Interviewer: The target is a ribosomal protein S18 acetylase RimI-like enzyme from Verrucomicrobiaceae, or possibly one domain of it: MECTIRQAKSEDAAGIAHLIKVLGYGLKADDVPARLEDYANDASRVFVAVHESGALVGFLSFHAIPLFHEPGALGRITAMAIDPEHERQGIGTALVGAAEEFARVCDCLRVEVTSGDRREKDAHVFYAKLGYASDCRRFLKRLEKTPS

The starting minibinder is: MAKVTEEDVEEAKEEFEEQLKREEGEDVEAEIEIELIEDNVLEVTVEGEKAKARIDPDEPGSMEVSEGMSYLMIGLLATLSFRLAERLRRKR

In silico complex, binder last:
């Protein structure tokens, strides 16, 4: 099976929206272009995996965030999804590899990701094989949107 | 059209090799061969595994992958795709 890893383009919107449903979020295809614009800068990338059939079978979104207390940046994988019918074929590994090299281009000192609770065991095995360590707890606080 | 040179390839290879040593240890070595086979197309061999890298200044990080490709090869393809695409952009 052959696959191409590349930067996302606006025509990938429908495929990306489908994969975001795999994560359990309801982002619609019409909303994806705005999200891609948010990532259209020197410190951000959205990578897609395109199967040789032409189908979009994976994506990964990434930001590099400058660190205040150290020279360099923190790389953050903000989302990743793989088509369930194409899991365990190396697509996730390839997407992470592309993101890590982009992180090095951005002078990132480390790359981090947060996995969801429902798939925590599978994500831990996957990322551990790629050299990621689970080392801290996430603390979360919801902030209410300002009324318009 | 700007073209990747053999010097560009050797520099990118050296950068990757230094990256490996920094991240995996000074004792780490990998057998890496990279050959320009067409304009902006490289054949890459890592520990006997072969792949191709197509360098496009408008698609940094673009790479073709196959099932079972090693993480070392993925890292090298990504390095080549990003670093050499940037060098082509600077030449334009």
């Amino acid at each position: 099976m052959e696959c191409t890893i590349r930067q996302a383009k606006s025509e990938d919107a429908a495929g990306i929206a489908h994969l975001i449903k795999v994560l359990g979020y309801g982002l619609k295809a019409d909303d994806v272009p705005a999200r891609l614009e948010d990532y259209a800068n020197d410190a951000s990338r959205v990578f897609v995996a395109v199967h040789e059939s032409g189908a979009l079978v994976g994506f990964l979104s990434f930001h590099a965030i400058p660190l205040f207390h150290e020279p360099g940046a923190l790389g953050r994988i903000t989302a990743m999804a793989i088509d369930p019918e194409h899991e365990r074929q190396g697509i996730g590994t390839a997407l992470v590899g592309a993101a890590e090299e982009f992180a090095r281009v951005c002078d990132c000192l480390r790359v981090e990701v947060t996995s969801g609770d429902r798939r925590e065991k599978d994500a831990h095995v996957f990322y551990a094989k790629l050299g990621y360590a689970s080392d801290c707890r996430r603390f979360l606080k919801r902030l209410e949107k300002t009324p318009s | 059209m700007a073209k990747v040179t053999e010097e560009d390839v050797e520099e990118a290879k050296e950068e990757f090799e230094e990256q490996l040593k920094r991240e995996e240890g000074e004792d780490v070595e990998a057998e890496i061969e990279i050959e320009l086979i067409e304009d902006n197309v490289l054949e890459v061999t890592v520990e006997g595994e072969k792949a191709k890298a197509r360098i496009d200044p408008d698609e940094p990080g673009s790479m073709e992958v196959s099932e079972g490709m090693s993480y070392l090869m993925i890292g090298l393809l990504a390095t080549l795709s990003f670093r050499l695409a940037e060098r082509l952009r600077r030449k334009r």

Designer: All the structures, and every verdict on whether binding rises, falls or holds, are computed rather than measured.

Interviewer: The first variant is I74K. In the binder's second helix, I74 rests against target T93 and A94. What does lysine do there?

Designer: It is predicted to impair binding severely, and the binder can no longer be placed reliably. A charge probably costs too much to bury against these small helical residues.

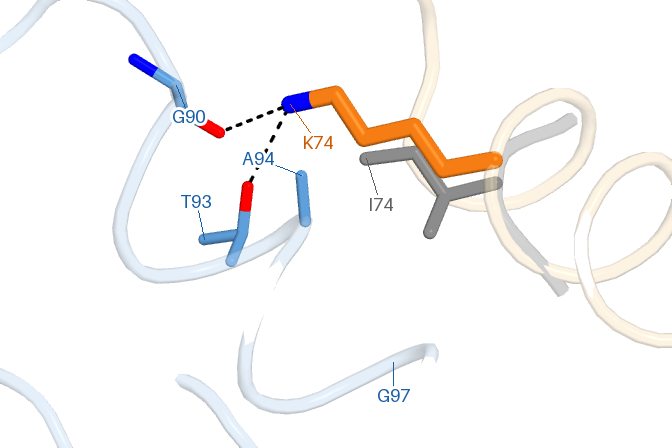
Binder mutation I74K near target T93 and A94, with the old side chain gray, the new one orange and target residues blue. In every panel, a dashed line is a polar contact in that particular model; the description keeps to bonds found in a majority of the models.

Interviewer: What about E59W, in a binder loop where the glutamate forms a salt bridge with target K9?

Designer: It ranks far lower, with no trustworthy binding arrangement. Tryptophan cannot supply the charge that pairs with lysine, and its bulk may also be awkward.

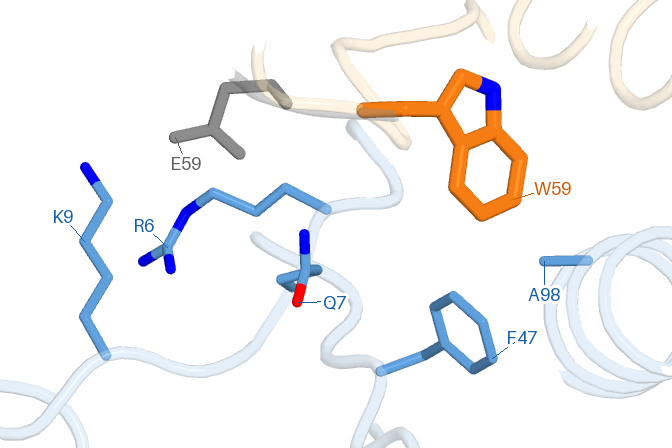
E59W near target R6, Q7 and K9.

Interviewer: And I74W, replacing that same isoleucine against target T93 and A94?

Designer: The predicted effect is strongly negative, and the docking is uncertain. Taken with the lysine result, this suggests a snug site that suits a compact hydrophobic side chain.

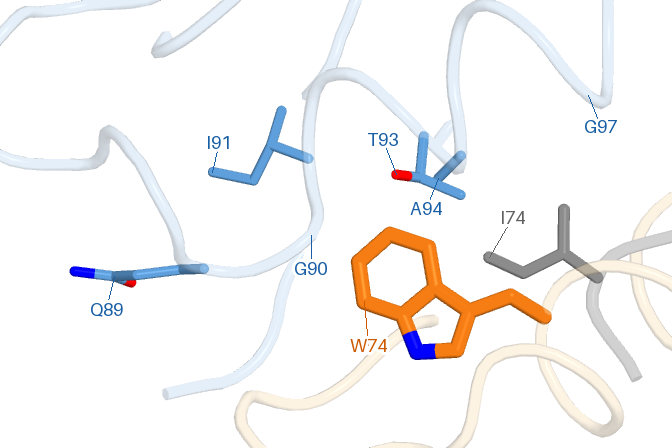
I74W near target T93, A94 and G97.

Interviewer: Next is E23I+V65G. E23, in the binder's first helix, pairs with target R104. V65, in its fourth strand, hydrogen-bonds backbone to backbone with target C3 and nestles against C3, I5 and A94.

Designer: The pair is predicted to be very damaging, leaving no dependable model of the complex. Isoleucine removes a charge, while glycine removes hydrophobic packing and tends to loosen strands. Either could be responsible.

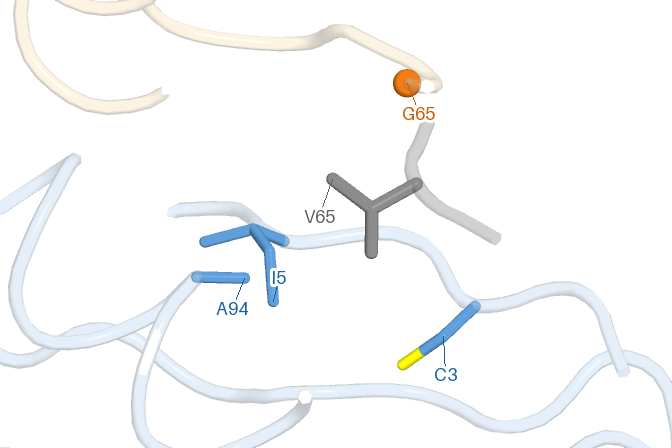
V65G, overlaid on the earlier design's pose, near target C3, I5 and A94.

Interviewer: How does F82Y fare? This ring in the binder's second helix touches target F47, E101, F102 and V105.

Designer: It is predicted to improve binding and becomes the best design so far. Tyrosine keeps E101 and V105 but lets go of the target's phenylalanines, so the contacts don't explain the gain.

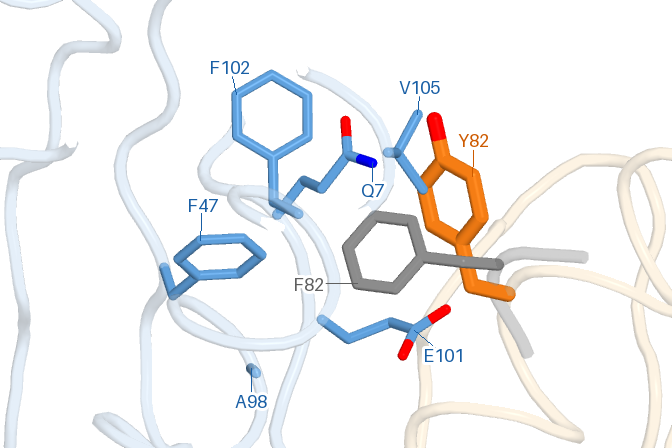
F82Y near target F47, E101, F102 and V105.

Interviewer: Then comes S66Y+Y82L. Binder S66, in the fourth strand, only grazes target M1 and E2, while Y82 lies against E101 and V105.

Designer: This ranks far below the best design so far. Y66 skims M1, L82 retains the tyrosine's partners, and binder S62 now meets target R6. Position 82 may need a ring, but the added bulk at 66 could also be the problem.

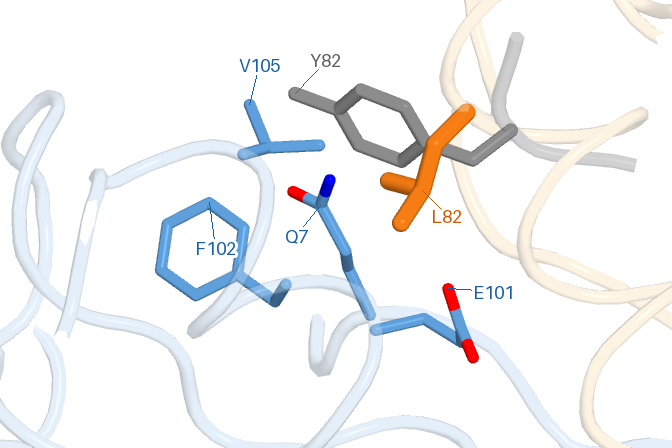
Y82L near target E101, F102 and V105.

Interviewer: What of E59Y+V65N, changing the binder's salt bridge to target K9 and its valine against C3, I5 and A94?

Designer: It is predicted to be highly deleterious, and the binder's position becomes unclear. The loop loses its charge and a polar amide enters a hydrophobic spot, though their effects can't be separated.

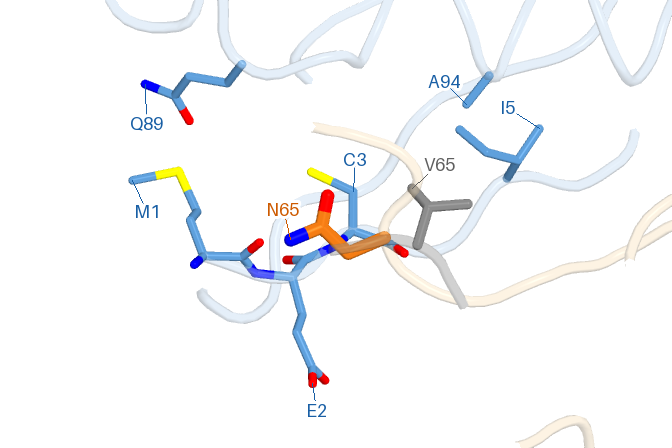
V65N, overlaid on the earlier design's pose, near target C3, I5 and A94.

Interviewer: Now E23S+R83N. Binder E23 forms a salt bridge with target R104, and R83, in the binder's second helix, forms one with target E101.

Designer: Predicted binding drops sharply. Neither replacement keeps a lasting hold on the target, although binder Y71 gains contact with target G97. The short, neutral side chains probably cannot stand in for the lost charge pairs.

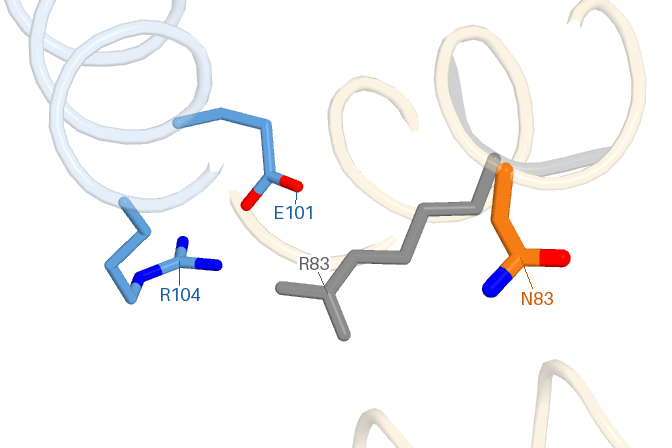
R83N near target E101 and R104.

Interviewer: And M63I+T79F? In the binder's fourth strand, M63 shares a backbone hydrogen bond with target I5 and touches I5 and A98. In its second helix, T79 hydrogen-bonds to target E101.

Designer: The combination is predicted to be advantageous and becomes the best design so far, alongside Y82. I63 keeps both interactions with I5 but leaves A98, and F79 lies against E101. Binder Q19 gains a hydrogen bond to E101, E23 and Y71 settle against target R104 and G97, and binder P60 loses a backbone hydrogen bond to target Q7. Isoleucine's preference for strands and the ring's broad surface may both help, but neither is isolated.

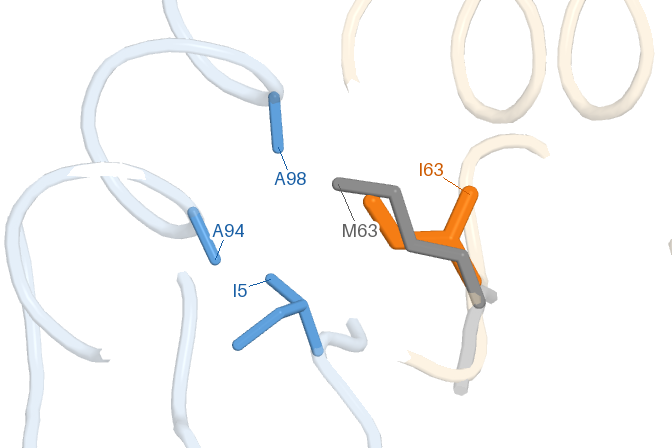
M63I near target I5, A94 and A98.

Interviewer: What happens with E59W+S62E? These binder loop residues pair with target K9 and lean on target R6, respectively.

Designer: It ranks much lower, and no convincing complex emerges. E59W was already predicted to be damaging alone, and offering R6 a glutamate does not rescue it.

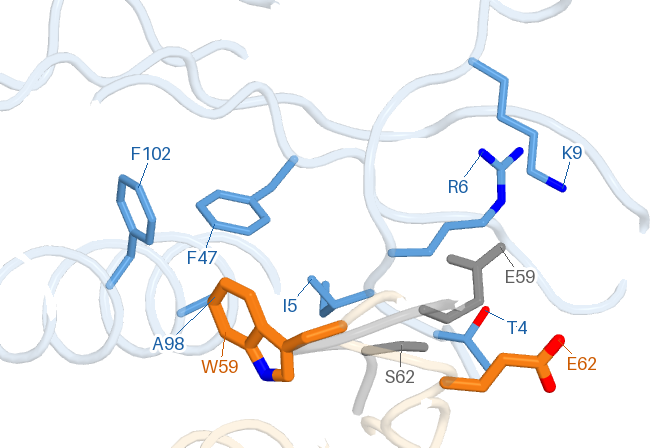
E59W+S62E near target R6 and K9.

Interviewer: Consider E64D+V65I, in the binder's fourth strand. E64 brushes target C3 and T4, while V65 bonds to C3's backbone and touches C3, I5 and A94.

Designer: The predicted effect is negative. D64 gains a hydrogen bond to T4 and I65 keeps the valine's contacts, so the interface offers no clear explanation. Aspartate's poor fit in strands or isoleucine's extra bulk might contribute.

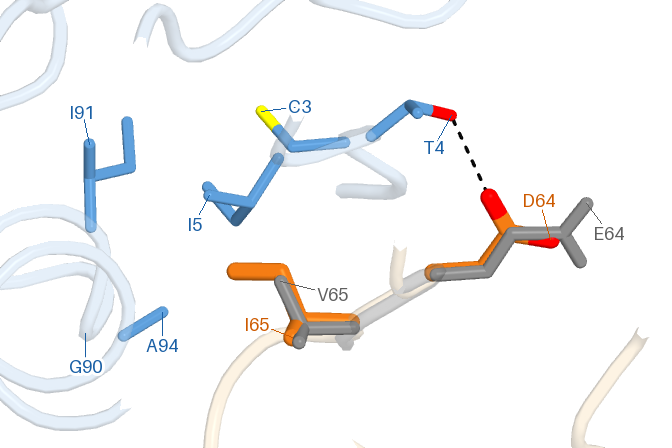
E64D+V65I near target C3, T4, I5 and A94.

Interviewer: And E23R, where the binder's glutamate both rests on target R104 and forms a salt bridge with it?

Designer: That is predicted to impair binding. R23 still touches R104, but the positive charges now sit close together, probably turning attraction into repulsion.

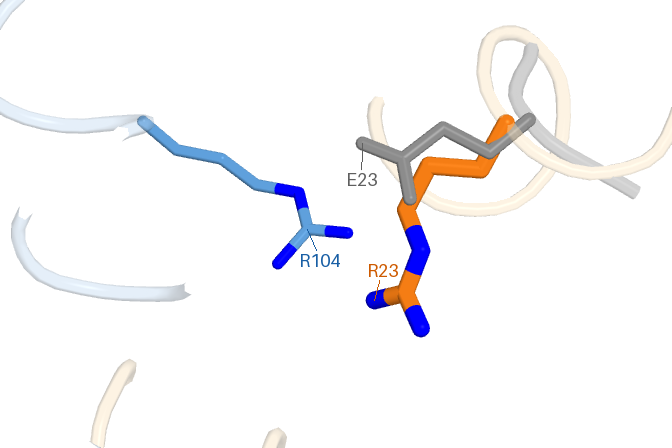
E23R beside target R104.

Interviewer: Next, E67Q+Y71F. Binder loop residue E67 makes a backbone hydrogen bond with target M1 and touches Q89. Y71, in the second helix, covers target T93, G97 and L130 and hydrogen-bonds to E100.

Designer: This is predicted to be neutral and is not carried forward. Q67 preserves the glutamate's contacts. F71 loses the hydrogen bond but keeps its packing and extends it to V96 and E100, suggesting the ring matters more than the hydroxyl.

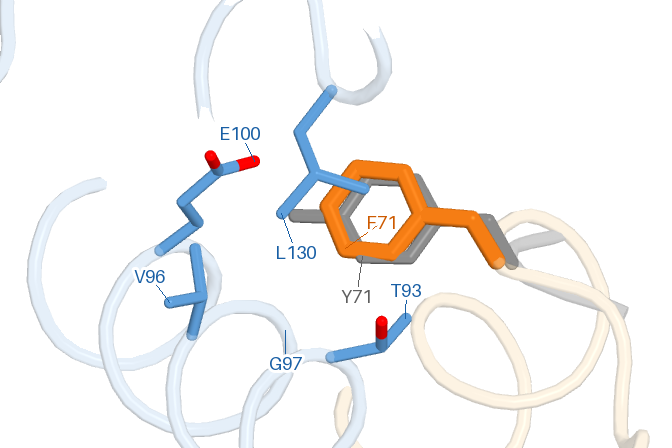
Y71F near target T93, V96, G97, E100 and L130.

Interviewer: How about Q19Y, in the binder's first helix? The glutamine hydrogen-bonds to target E101 and lies against R104.

Designer: It ranks far lower. Tyrosine touches and hydrogen-bonds to R104, but the bond to E101 disappears, as does binder E23's packing against R104. The ring may disrupt this polar cluster.

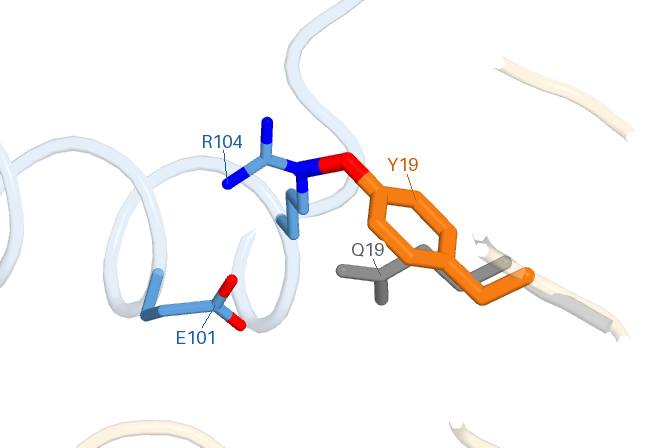
Q19Y near target E101 and R104.

Interviewer: Then S66Y+A78R. Binder S66 has only glancing contact with target M1 and E2, and A78, in the second helix, sits against target E101.

Designer: The pair is predicted to be severely damaging, with no reliable placement of the binder. Arginine could attract E101 but may not fit in an alanine's space. S66Y also appeared in an earlier low-ranking variant, so the cause is unresolved.

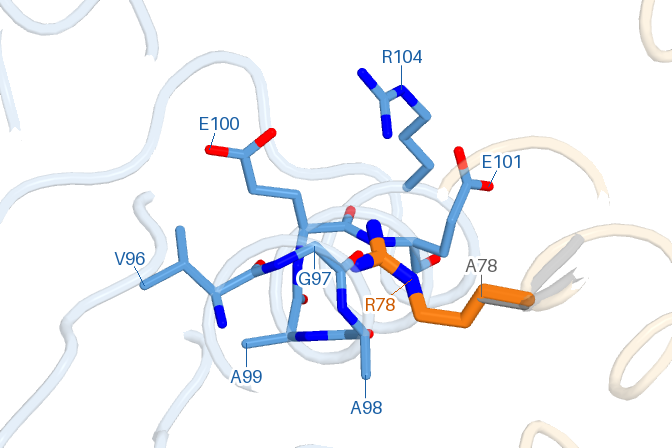
A78R, overlaid on the earlier design's pose, near target G97, E100 and E101.

Interviewer: What about E23Y+F79W? Binder E23 touches and pairs with target R104, and F79 rests on target E101.

Designer: The predicted effect is strongly negative. Y23 touches R104 and hydrogen-bonds to the backbone of target C108, while W79 reaches V105 as well as E101. These additions may not repay the lost salt bridge, though tryptophan could carry its own cost.

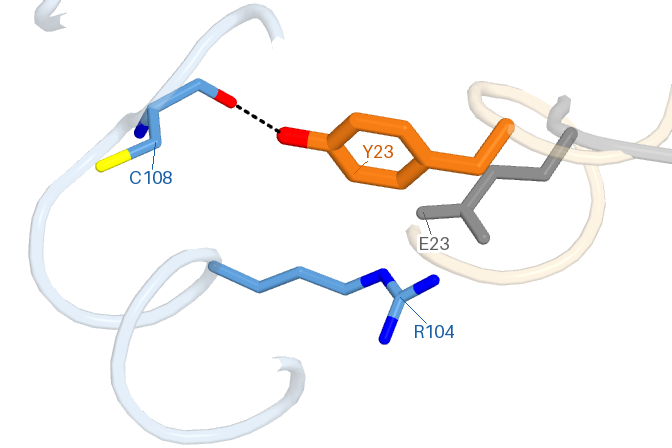
E23Y near target R104 and C108.

Interviewer: Now E67L+Y82F. Binder E67 bonds to target M1's backbone and touches Q89, and Y82 currently contacts target E101, F102 and V105.

Designer: This is predicted to be beneficial, making it the best design so far. L67 keeps the same contacts and F82 adds target R45 and F47, while binder E23 loses its packing on R104. Phenylalanine may sit better in this largely hydrophobic patch, but tyrosine ranked higher earlier, so the gain may depend on the surrounding mutations or on L67.

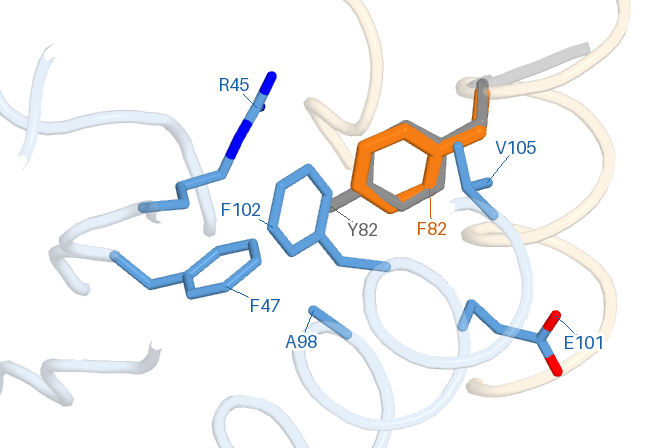
Y82F near target R45, F47, E101, F102 and V105.

Interviewer: And S62T, where the binder's loop serine now just skims target T4, I5 and R6?

Designer: It is predicted to be tolerated, with no clear gain, so serine stays. Threonine rests against R6, a contact that apparently adds little.

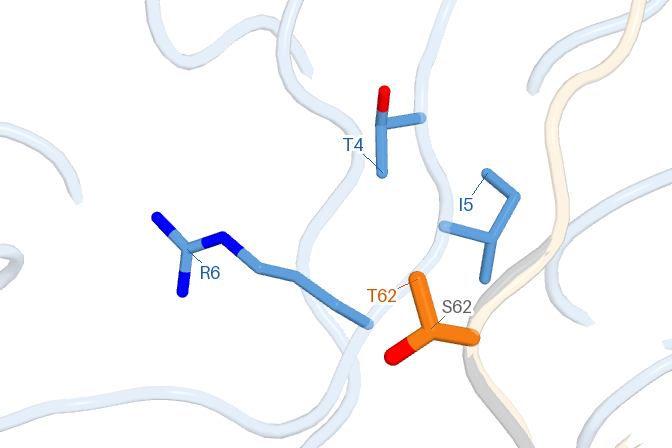
S62T near target T4, I5 and R6.

Interviewer: What does L67G do? The binder's leucine touches target Q89 and shares a backbone hydrogen bond with M1.

Designer: It ranks about the same, and leucine is retained. Glycine loses Q89 but keeps the bond to M1, suggesting this position contributes mainly through its backbone.

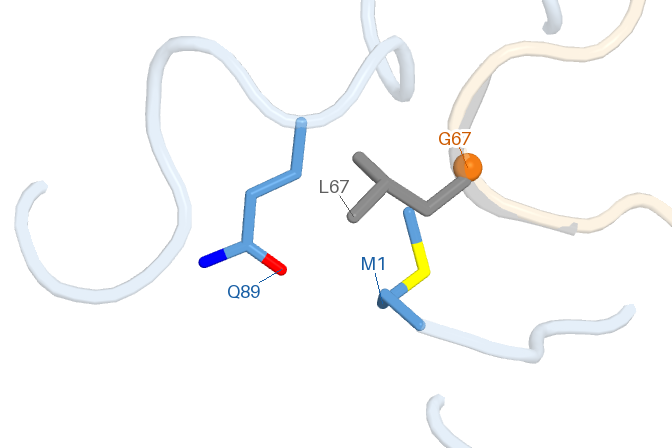
L67G near target M1 and Q89.

Interviewer: Which design is best overall?

Designer: The one carrying M63I+E67L+T79F, with position 82 back at phenylalanine. It ranks far above the start, and its interface is predicted with confidence: MAKVTEEDVEEAKEEFEEQLKREEGEDVEAEIEIELIEDNVLEVTVEGEKAKARIDPDEPGSIEVSLGMSYLMIGLLAFLSFRLAERLRRKR

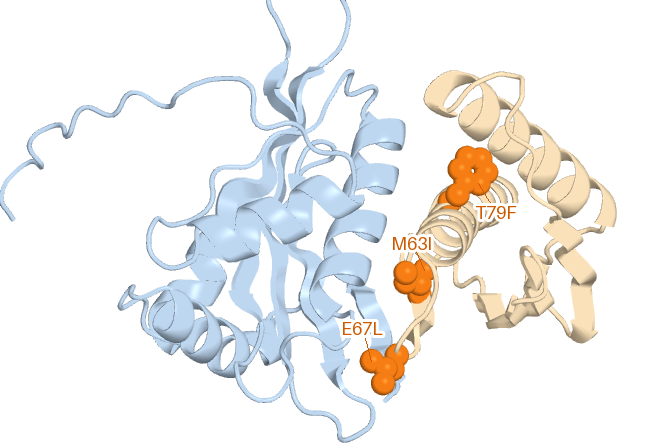
The final complex, with the target pale blue, the binder pale orange and side chains that differ from the start as orange spheres.

Interviewer: So what does this target want from a binder?

Designer: The predictions favor backbone pairing from binder positions 63, 65 and 67 to target I5, C3 and M1. The best design has isoleucine at 63 and valine at 65, while the side chain at 67 seems flexible in identity.

Against the target's helix, they favor a ring at binder 71, a compact hydrophobic residue at 74 and an aromatic at 82, near target F47, F102 and V105. Alanine at 78 and phenylalanine at 79 complete that face, though neither was assessed alone. Around it, they favor binder E59 opposite target K9, E23 opposite R104, and Q19 touching both E101 and R104.

They argue against charge or great bulk at 74, tryptophan at 59, tyrosine at 19 and a positive charge at 23. Variants with glycine or asparagine at 65, or tyrosine at 66, also rank poorly, though always alongside another mutation. Extra contacts alone do not reliably improve predicted binding.